The target is a MIP18 family-like domain-containing protein from the Patescibacteria group.

Target sequence: MMTKQQVWDKLRKVIDPELKINIVDLGLVYKVTVGKKIHILMTLTSPGCPLAGMFEALVKHALKQLPRIDVDRDVQIELTFDPPWTSDMMSEAAKAELGF

Starting nanobody, numbered sequentially rather than by an antibody scheme: QVQLVESGGGLVQAGGSLRLSCAASGRTFSSLNMGWFRQAPGKERDIVAAILYGIDFTYYADSVKGRFTISRDNAKNTVYLQMNSLKPEDTAVYYCNAFGFSFAGGLSYSSWGQGTQVTVSS

Folding the sequences together gives this model.
């Protein structure tokens, strides 16, 4: 049985290649729910991103390392821009790293 | 400072195959994310496939998954798109792209080739 913490731990391994900070510390993951499916509610800072499909696939790719999971069947990624992302959503460590 | 030249486009009947090539010159090719995008008349340029640096990861848009294959040859500084089972809706100008991205910022930089036309007749 997959735990919420195991999902959060894998999401922390997804590194923004430009900022060199994981997507959880950047405040991009709003909610993780674990039931029959893993539901991940997350955002990007810019709506209408042409790479949104690739970003979802990258997040699912990171979860493939979880045992006994079929990410195409078991994981649902939902992108939202409500609420809009703000820099206050970053962890204190991420804010310090980026100079906020 | 990456220059990209696409080739291999043309006219092909539905069900046919084409292989696109993208030759890169300039700075370090092997450290770049590479992708293929396409633009049909009157439409936005859409990502088709990507191969990322530093991660064993390839991406395909749902509309081409199972039919198209992206690959790279770092020794030749070349990215390929093998397109099989072509459909009329695949008709577009195909662009090779070297790009950076941020989950926070989206597409952070982009170098494009001039494009190569693919026309699929029914």
């Amino acid at each position: 049985m997959m735990t919420k913490q195991q999902v959060w731990d894998k999401l922390r391994k997804v590194i923004d290649p430009e900022l060199k900070i994981n997507i959880v510390d950047l405040g991009l993951v709003y909610k993780v729910t674990v039931g029959k499916k893993i539901h991940i509610l997350m955002t990007l800072t810019s709506p209408g991103c042409p790479l949104a499909g690739m970003f979802e696939a990258l997040v699912k790719h990171a979860l493939k390392q979880l045992p006994r999971i079929d990410v195409d069947r078991d994981v649902q990624i939902e992108l939202t821009f409500d609420p809009p992302w703000t820099s206050d959503m970053m962890s204190e460590a991420a804010k310090a790293e980026l100079g906020f | 400072q990456v220059q990209l030249v696409e080739s291999g486009g043309g006219l092909v009947q539905a069900g046919g195959s084409l292989r696109l090539s993208c030759a890169a010159s300039g700075r370090t090719f092997s450290s770049l994310n590479m992708g293929w995008f396409r633009q049909a008349p009157g439409k936005e340029r859409d990502i088709v496939a990507a191969i990322l640096y530093g991660i064993d990861f390839t991406y395909y848009a749902d509309s081409v998954k199972g039919r198209f294959t992206i690959s790279r040859d770092n020794a030749k500084n070349t990215v390929y798109l093998q397109m099989n089972s072509l459909k009329p809706e695949d008709t577009a100008v195909y662009y090779c792209n070297a790009f950076g991205f941020s989950f926070a910022g989206g597409l952070s930089y982009s170098s494009w080739g001039q494009g190569t036309q693919v026309t699929v007749s029914s």

All structures and binding outcomes here are computed, not measured.

Problem: In the binder, CDR2's F57 touches target A57, L58 and H61. In CDR3, G100 grazes target E18, F101 covers a patch around target M54, and F103 sits among target V14, I23 and F55. Is F57Y+G100L+F101L+F103E predicted to be a stronger binder?

Solution: No, a far weaker one. The pose shifts: L101 takes over the backbone hydrogen bond to target D16, and E103 moves to target T45 and C49. A carboxylate probably suits the hydrophobic pocket poorly, although no substitution is tested alone. The starting design remains the reference.

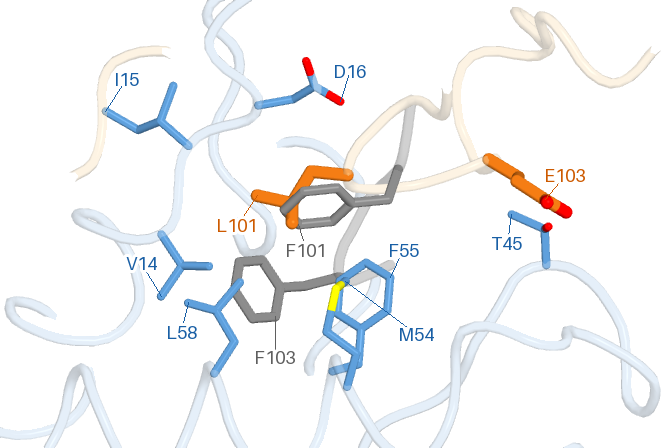
F101L and F103E near target V14, D16, T45 and F55, with the old binder overlaid on the new pose, old side chains gray, new ones orange and target residues blue. Here and below, any dashes link polar atoms that lie close in one sampled model; some don't hold up in repeat predictions, and the text doesn't count them.

Problem: Binder G100 skims target E18, while S108, also in CDR3, hydrogen-bonds to it. In the model, does G100P+S108Y tighten or loosen the complex?

Solution: It loosens it. P100 still only skims E18, Y108 finds no steady partner, and binder L107 leaves target L51. Proline's rigidity or tyrosine's bulk may disturb the loop.

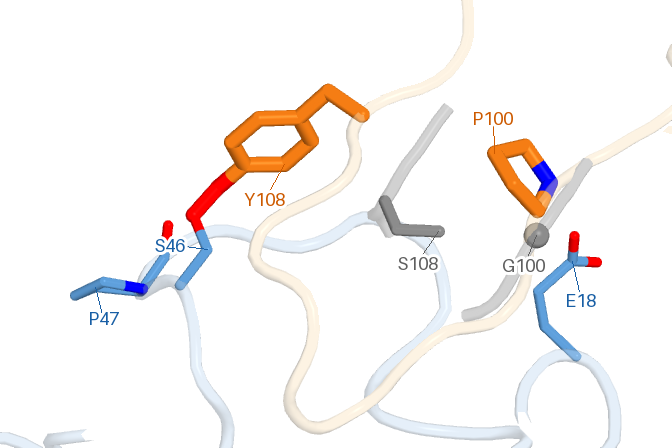
S108Y and G100P, old binder overlaid, with target E18, S46 and P47.

Problem: Binder Y59 in CDR2 lies against the target helix at G53, M54 and A57, and F99 in CDR3 also meets M54. Would ordering Y59I+F99I be expected to give a better binder?

Solution: No, a much worse one. I59 keeps only target M54, which I99 hardly reaches. Isoleucine seems too short to replace these rings.

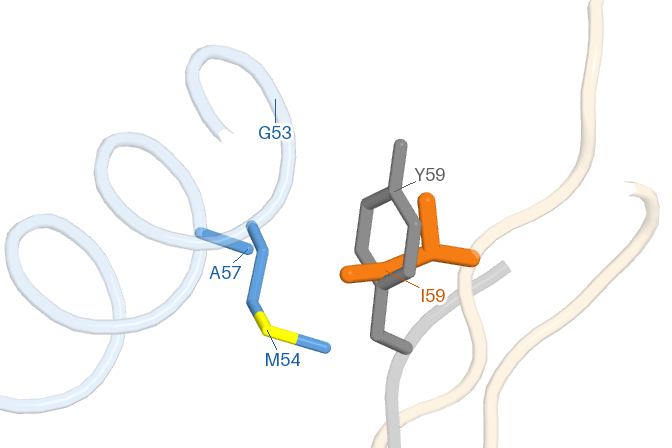
Y59I beside target G53, M54 and A57.

Problem: Binder F99 rests on target M54, and the backbone of CDR3's A104 hydrogen-bonds to target D16 and T45. Would F99L+A104T be a step backward?

Solution: Yes, predicted binding worsens. T104 reaches target L19, L26 and W85 but loses the D16 bond. L99 merely brushes M54, and binder F101 leaves target F55 and L58. These losses plausibly outweigh the added packing.

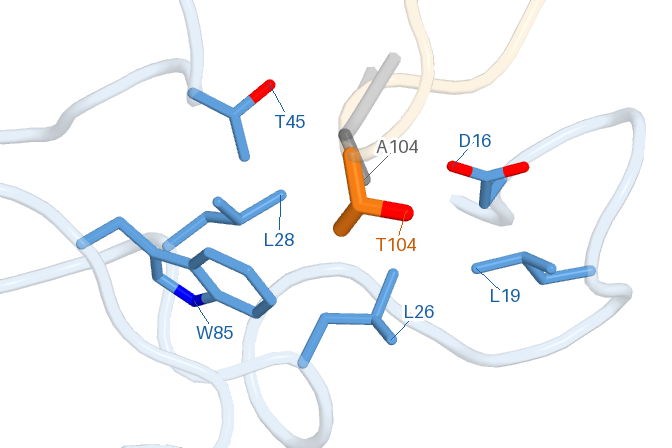
A104T among target D16, L19, L26, T45 and W85.

Problem: Binder F103 occupies the pocket lined by target V14, I23 and F55, beside A104 and its backbone bonds. Does F103I+A104Y weaken the modelled interaction?

Solution: Yes, greatly. I103 gains target L28 but loses V14, P17 and L58. Y104 meets target L19 and W85 but gives up its D16 bond. The pocket may be underfilled, the neighboring site crowded, or both.

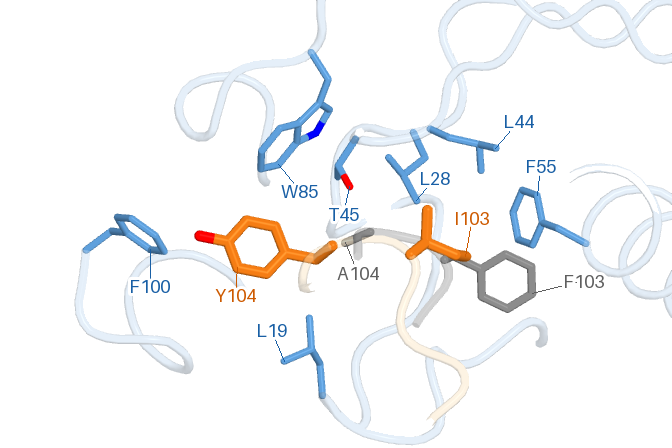
F103I and A104Y with target L19, L28, T45, F55 and W85.

Problem: Binder F101 contacts target P17, L51, M54, F55 and L58, while CDR3's G105 brushes target T45. Compared with the reference, does F101Y+G105L have improved predicted binding?

Solution: Yes, it improves, and this design becomes the reference. Y101 keeps those partners except L51, and L105 lightly touches target L19 and T45. The contacts do not explain the gain.

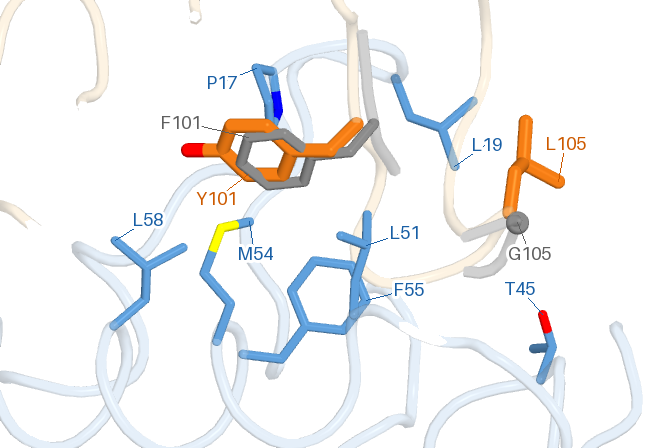
F101Y and G105L near target P17, L19, T45, M54 and F55.

Problem: Binder D56 in CDR2 grazes target H61, and S108 hydrogen-bonds to target E18. Is the D56Y+S108K variant a stronger binder?

Solution: No, it is predicted to be weaker. Y56 makes no lasting contact, and K108 lies against E18 without a hydrogen bond, despite their opposite charges. Binder A104 also loses its bond to target T45, which may contribute.

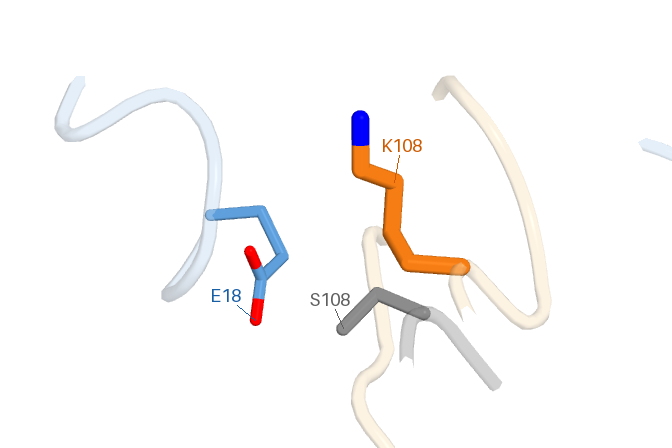
S108K beside target E18.

Problem: In the binder's CDR3, S102 hydrogen-bonds to target D16, and S108 to target E18. Does S102M+S108N tighten or loosen the computed complex?

Solution: The complex loosens. The binder repositions, with M102 among target L19, L26 and W85 and N108 scarcely reaching E18. Binder F103 loses target V14 and its D16 bond. Methionine may draw the loop out of register by favoring a hydrophobic site.

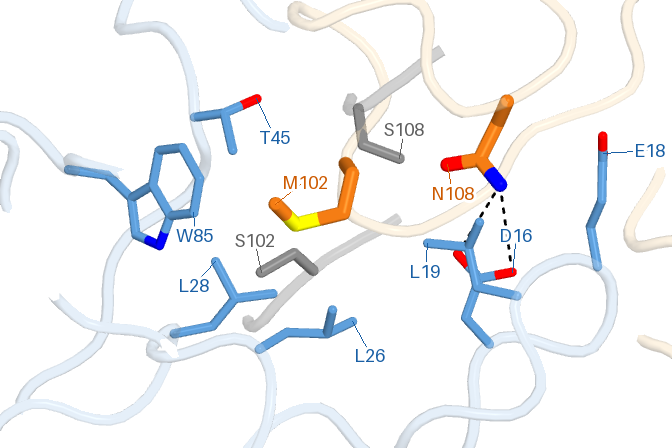
S102M and S108N, old binder overlaid, with target D16, E18, L19 and W85.

Problem: Binder Y59 covers the target helix, S102 bonds to target D16, F103 sits in the pocket, and CDR3's G106 skims target C49. Would ordering Y59G+S102V+F103M+G106V give a better binder?

Solution: No, the prediction is far worse. The model cannot place this binder reliably, so its contacts cannot be read. Removing two interface rings and a hydrogen-bonding hydroxyl together probably costs too much.

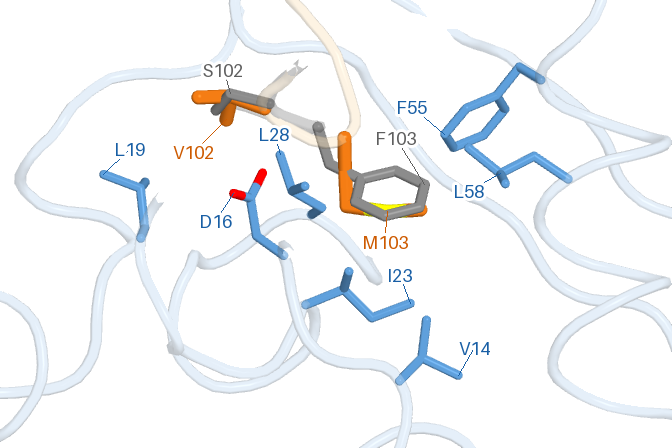
F103M and S102V with target V14, D16, I23 and F55.

Problem: Binder F103 contacts target V14, I23, F55 and L58 in the pocket, while A104 offers a backbone bond to target D16 and T45. Would F103W+A104V be a step backward?

Solution: No, it is a predicted step forward and becomes the reference. W103 extends to target L28, M42 and V59. V104 adds packing against target L19, L26 and W85 while keeping the D16 bond that the threonine and tyrosine variants lost. Fuller hydrophobic packing with intact backbone bonds is the likely benefit, though neither substitution can be credited alone.

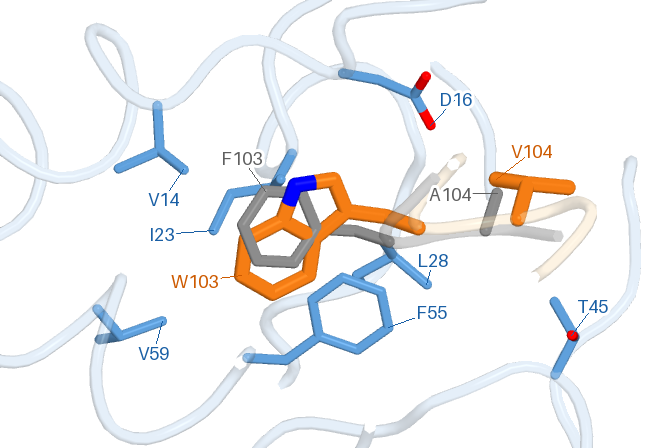
F103W and A104V among target V14, D16, L28, T45 and V59.

Problem: Binder Y101 lies on target P17, M54, F55 and L58, and S108 bonds to target E18. Does Y101F+S108V weaken the interaction?

Solution: No, the modelled interaction is essentially unaffected, and the reference stays. F101 regains target L51, and V108 touches E18 without a hydrogen bond. Neither hydroxyl appears essential, unless opposing effects cancel.

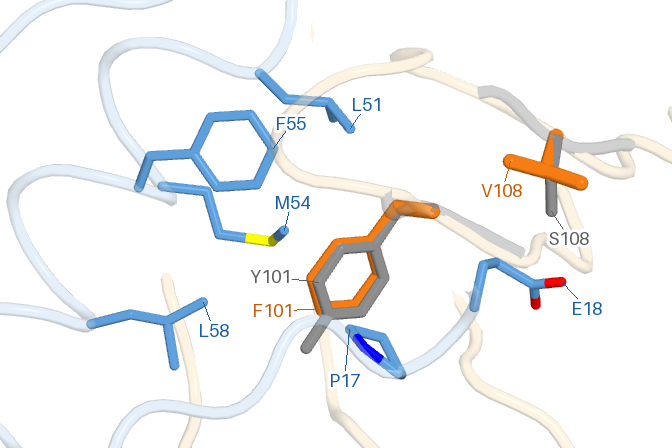
Y101F and S108V with target P17, E18, L51 and M54.

Problem: Binder S31 in CDR1 and G54 in CDR2 have no steady target partners. In CDR3, G100 grazes target E18 and L107 rests on target L51. Against the reference, does S31T+G54D+G100R+L107I show improved binding?

Solution: Yes, computed binding improves, and all four substitutions enter the reference. T31 stays unengaged, D54 brushes target P17, R100 only grazes E18, and I107 keeps L51. Binder F99 and Y101 now also meet L51, and W103 reaches target L44. Subtle repacking may explain the gain, but its source is unclear.

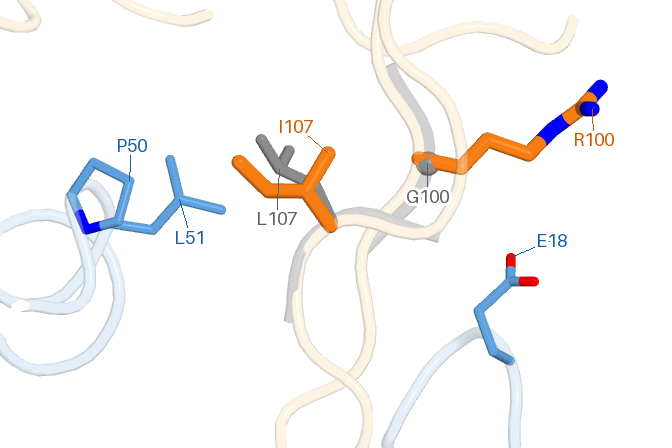
L107I and G100R near target E18, P50 and L51.

Problem: Binder D56 skims target H61, and Y59 spans target G53, M54 and A57. Is D56Y+Y59V a stronger binder in the model?

Solution: No, it is much weaker. Y56 has no steady partner, V59 holds only M54, and binder S108 loses target E18. As with isoleucine earlier, a short branched side chain at 59 probably covers too little of the helix.

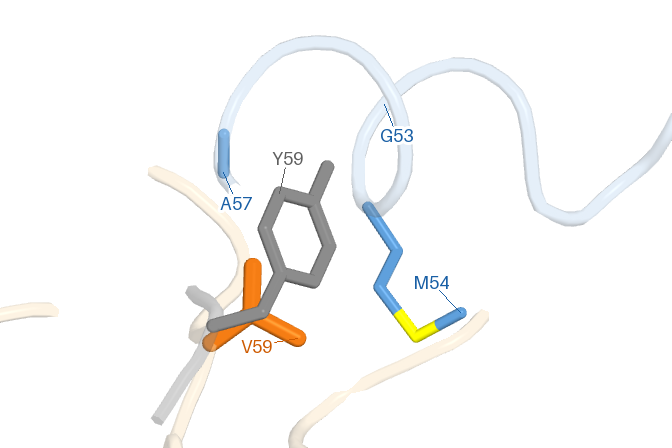
Y59V against target G53, M54 and A57.

Problem: Binder Y101 touches target P17, L51, M54 and F55, and S108 bonds to target E18. In the model, does Y101P+S108K tighten or loosen the complex?

Solution: It loosens it. P101 retains only M54 and F55, and K108 makes no stable contact. Losing the ring that bridges the target's loop and helix is a plausible cause, and proline may also strain CDR3.

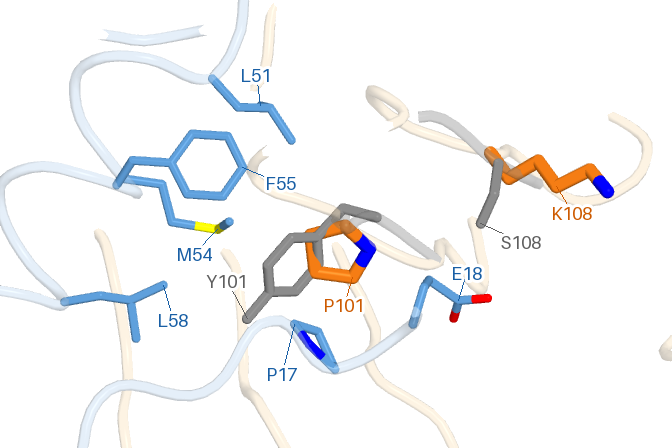
Y101P and S108K with target P17, E18, L51, M54 and F55.

Problem: Binder F57 lies along target A57, L58 and H61, while S102 bonds to target D16. Would ordering F57N+S102G give a better binder than the reference?

Solution: No, it is expected to be worse. N57 keeps only H61, G102 makes just glancing contacts, and binder S108 lets go of target E18. Reduced helix coverage and a floppier loop lacking serine's bond could both contribute.

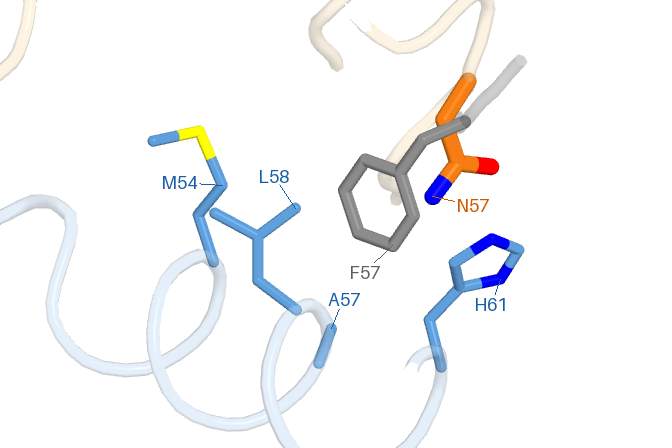
F57N beside target M54, A57, L58 and H61.

Problem: Binder T28 and M34 in CDR1 make no steady target contact, W103 fills the pocket, and S108 bonds to target E18. Would T28G+M34V+W103F+S108V be a step backward?

Solution: No, the prediction is more like standing still, so the reference is kept. F103 loses target M42, L44, L58 and V59 but gains P17 and retains its D16 bond. V108 and binder R100 both lean on E18. Phenylalanine seems adequate here, unless the other substitutions compensate.

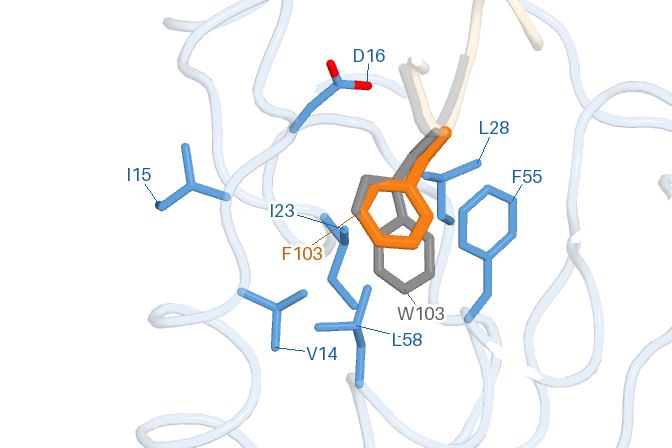
W103F among target V14, D16, I23, L28 and F55.

The best design overall comes from the twelfth step. It carries S31T+G54D+G100R+F101Y+F103W+A104V+G105L+L107I and is predicted to bind far better than the start.

Final sequence: QVQLVESGGGLVQAGGSLRLSCAASGRTFSTLNMGWFRQAPGKERDIVAAILYDIDFTYYADSVKGRFTISRDNAKNTVYLQMNSLKPEDTAVYYCNAFRYSWVLGISYSSWGQGTQVTVSS

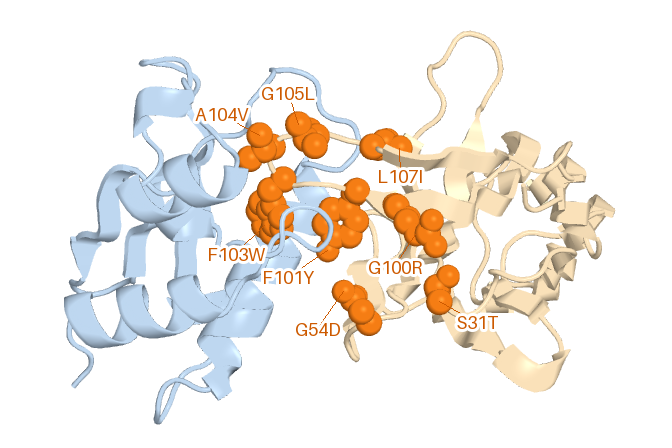
The whole final complex, with the target pale blue, the binder pale orange and side chains that differ from the start as orange spheres.

Because substitutions always come in groups, the preferences at each position are inferences. The predictions favor a large aromatic, tryptophan or phenylalanine, at binder 103 in the pocket formed by target V14, I23, L28 and F55. Beside it, they favor serine at 102, bonded to target D16, and a compact hydrophobic residue such as valine at 104, preserving backbone bonds to target D16 and T45.

Along the target surface from L51 to H61, they favor aromatic rings at binder 57, 59, 99 and 101, with an aliphatic side chain at 107. Binder 108, facing target E18, appears to accept serine or valine, whereas variants with lysine, asparagine or tyrosine there fare worse. The largest predicted losses accompany shrinking binder 59 or replacing the ring at 103 with a charged or aliphatic side chain, so these are the substitutions most worth avoiding.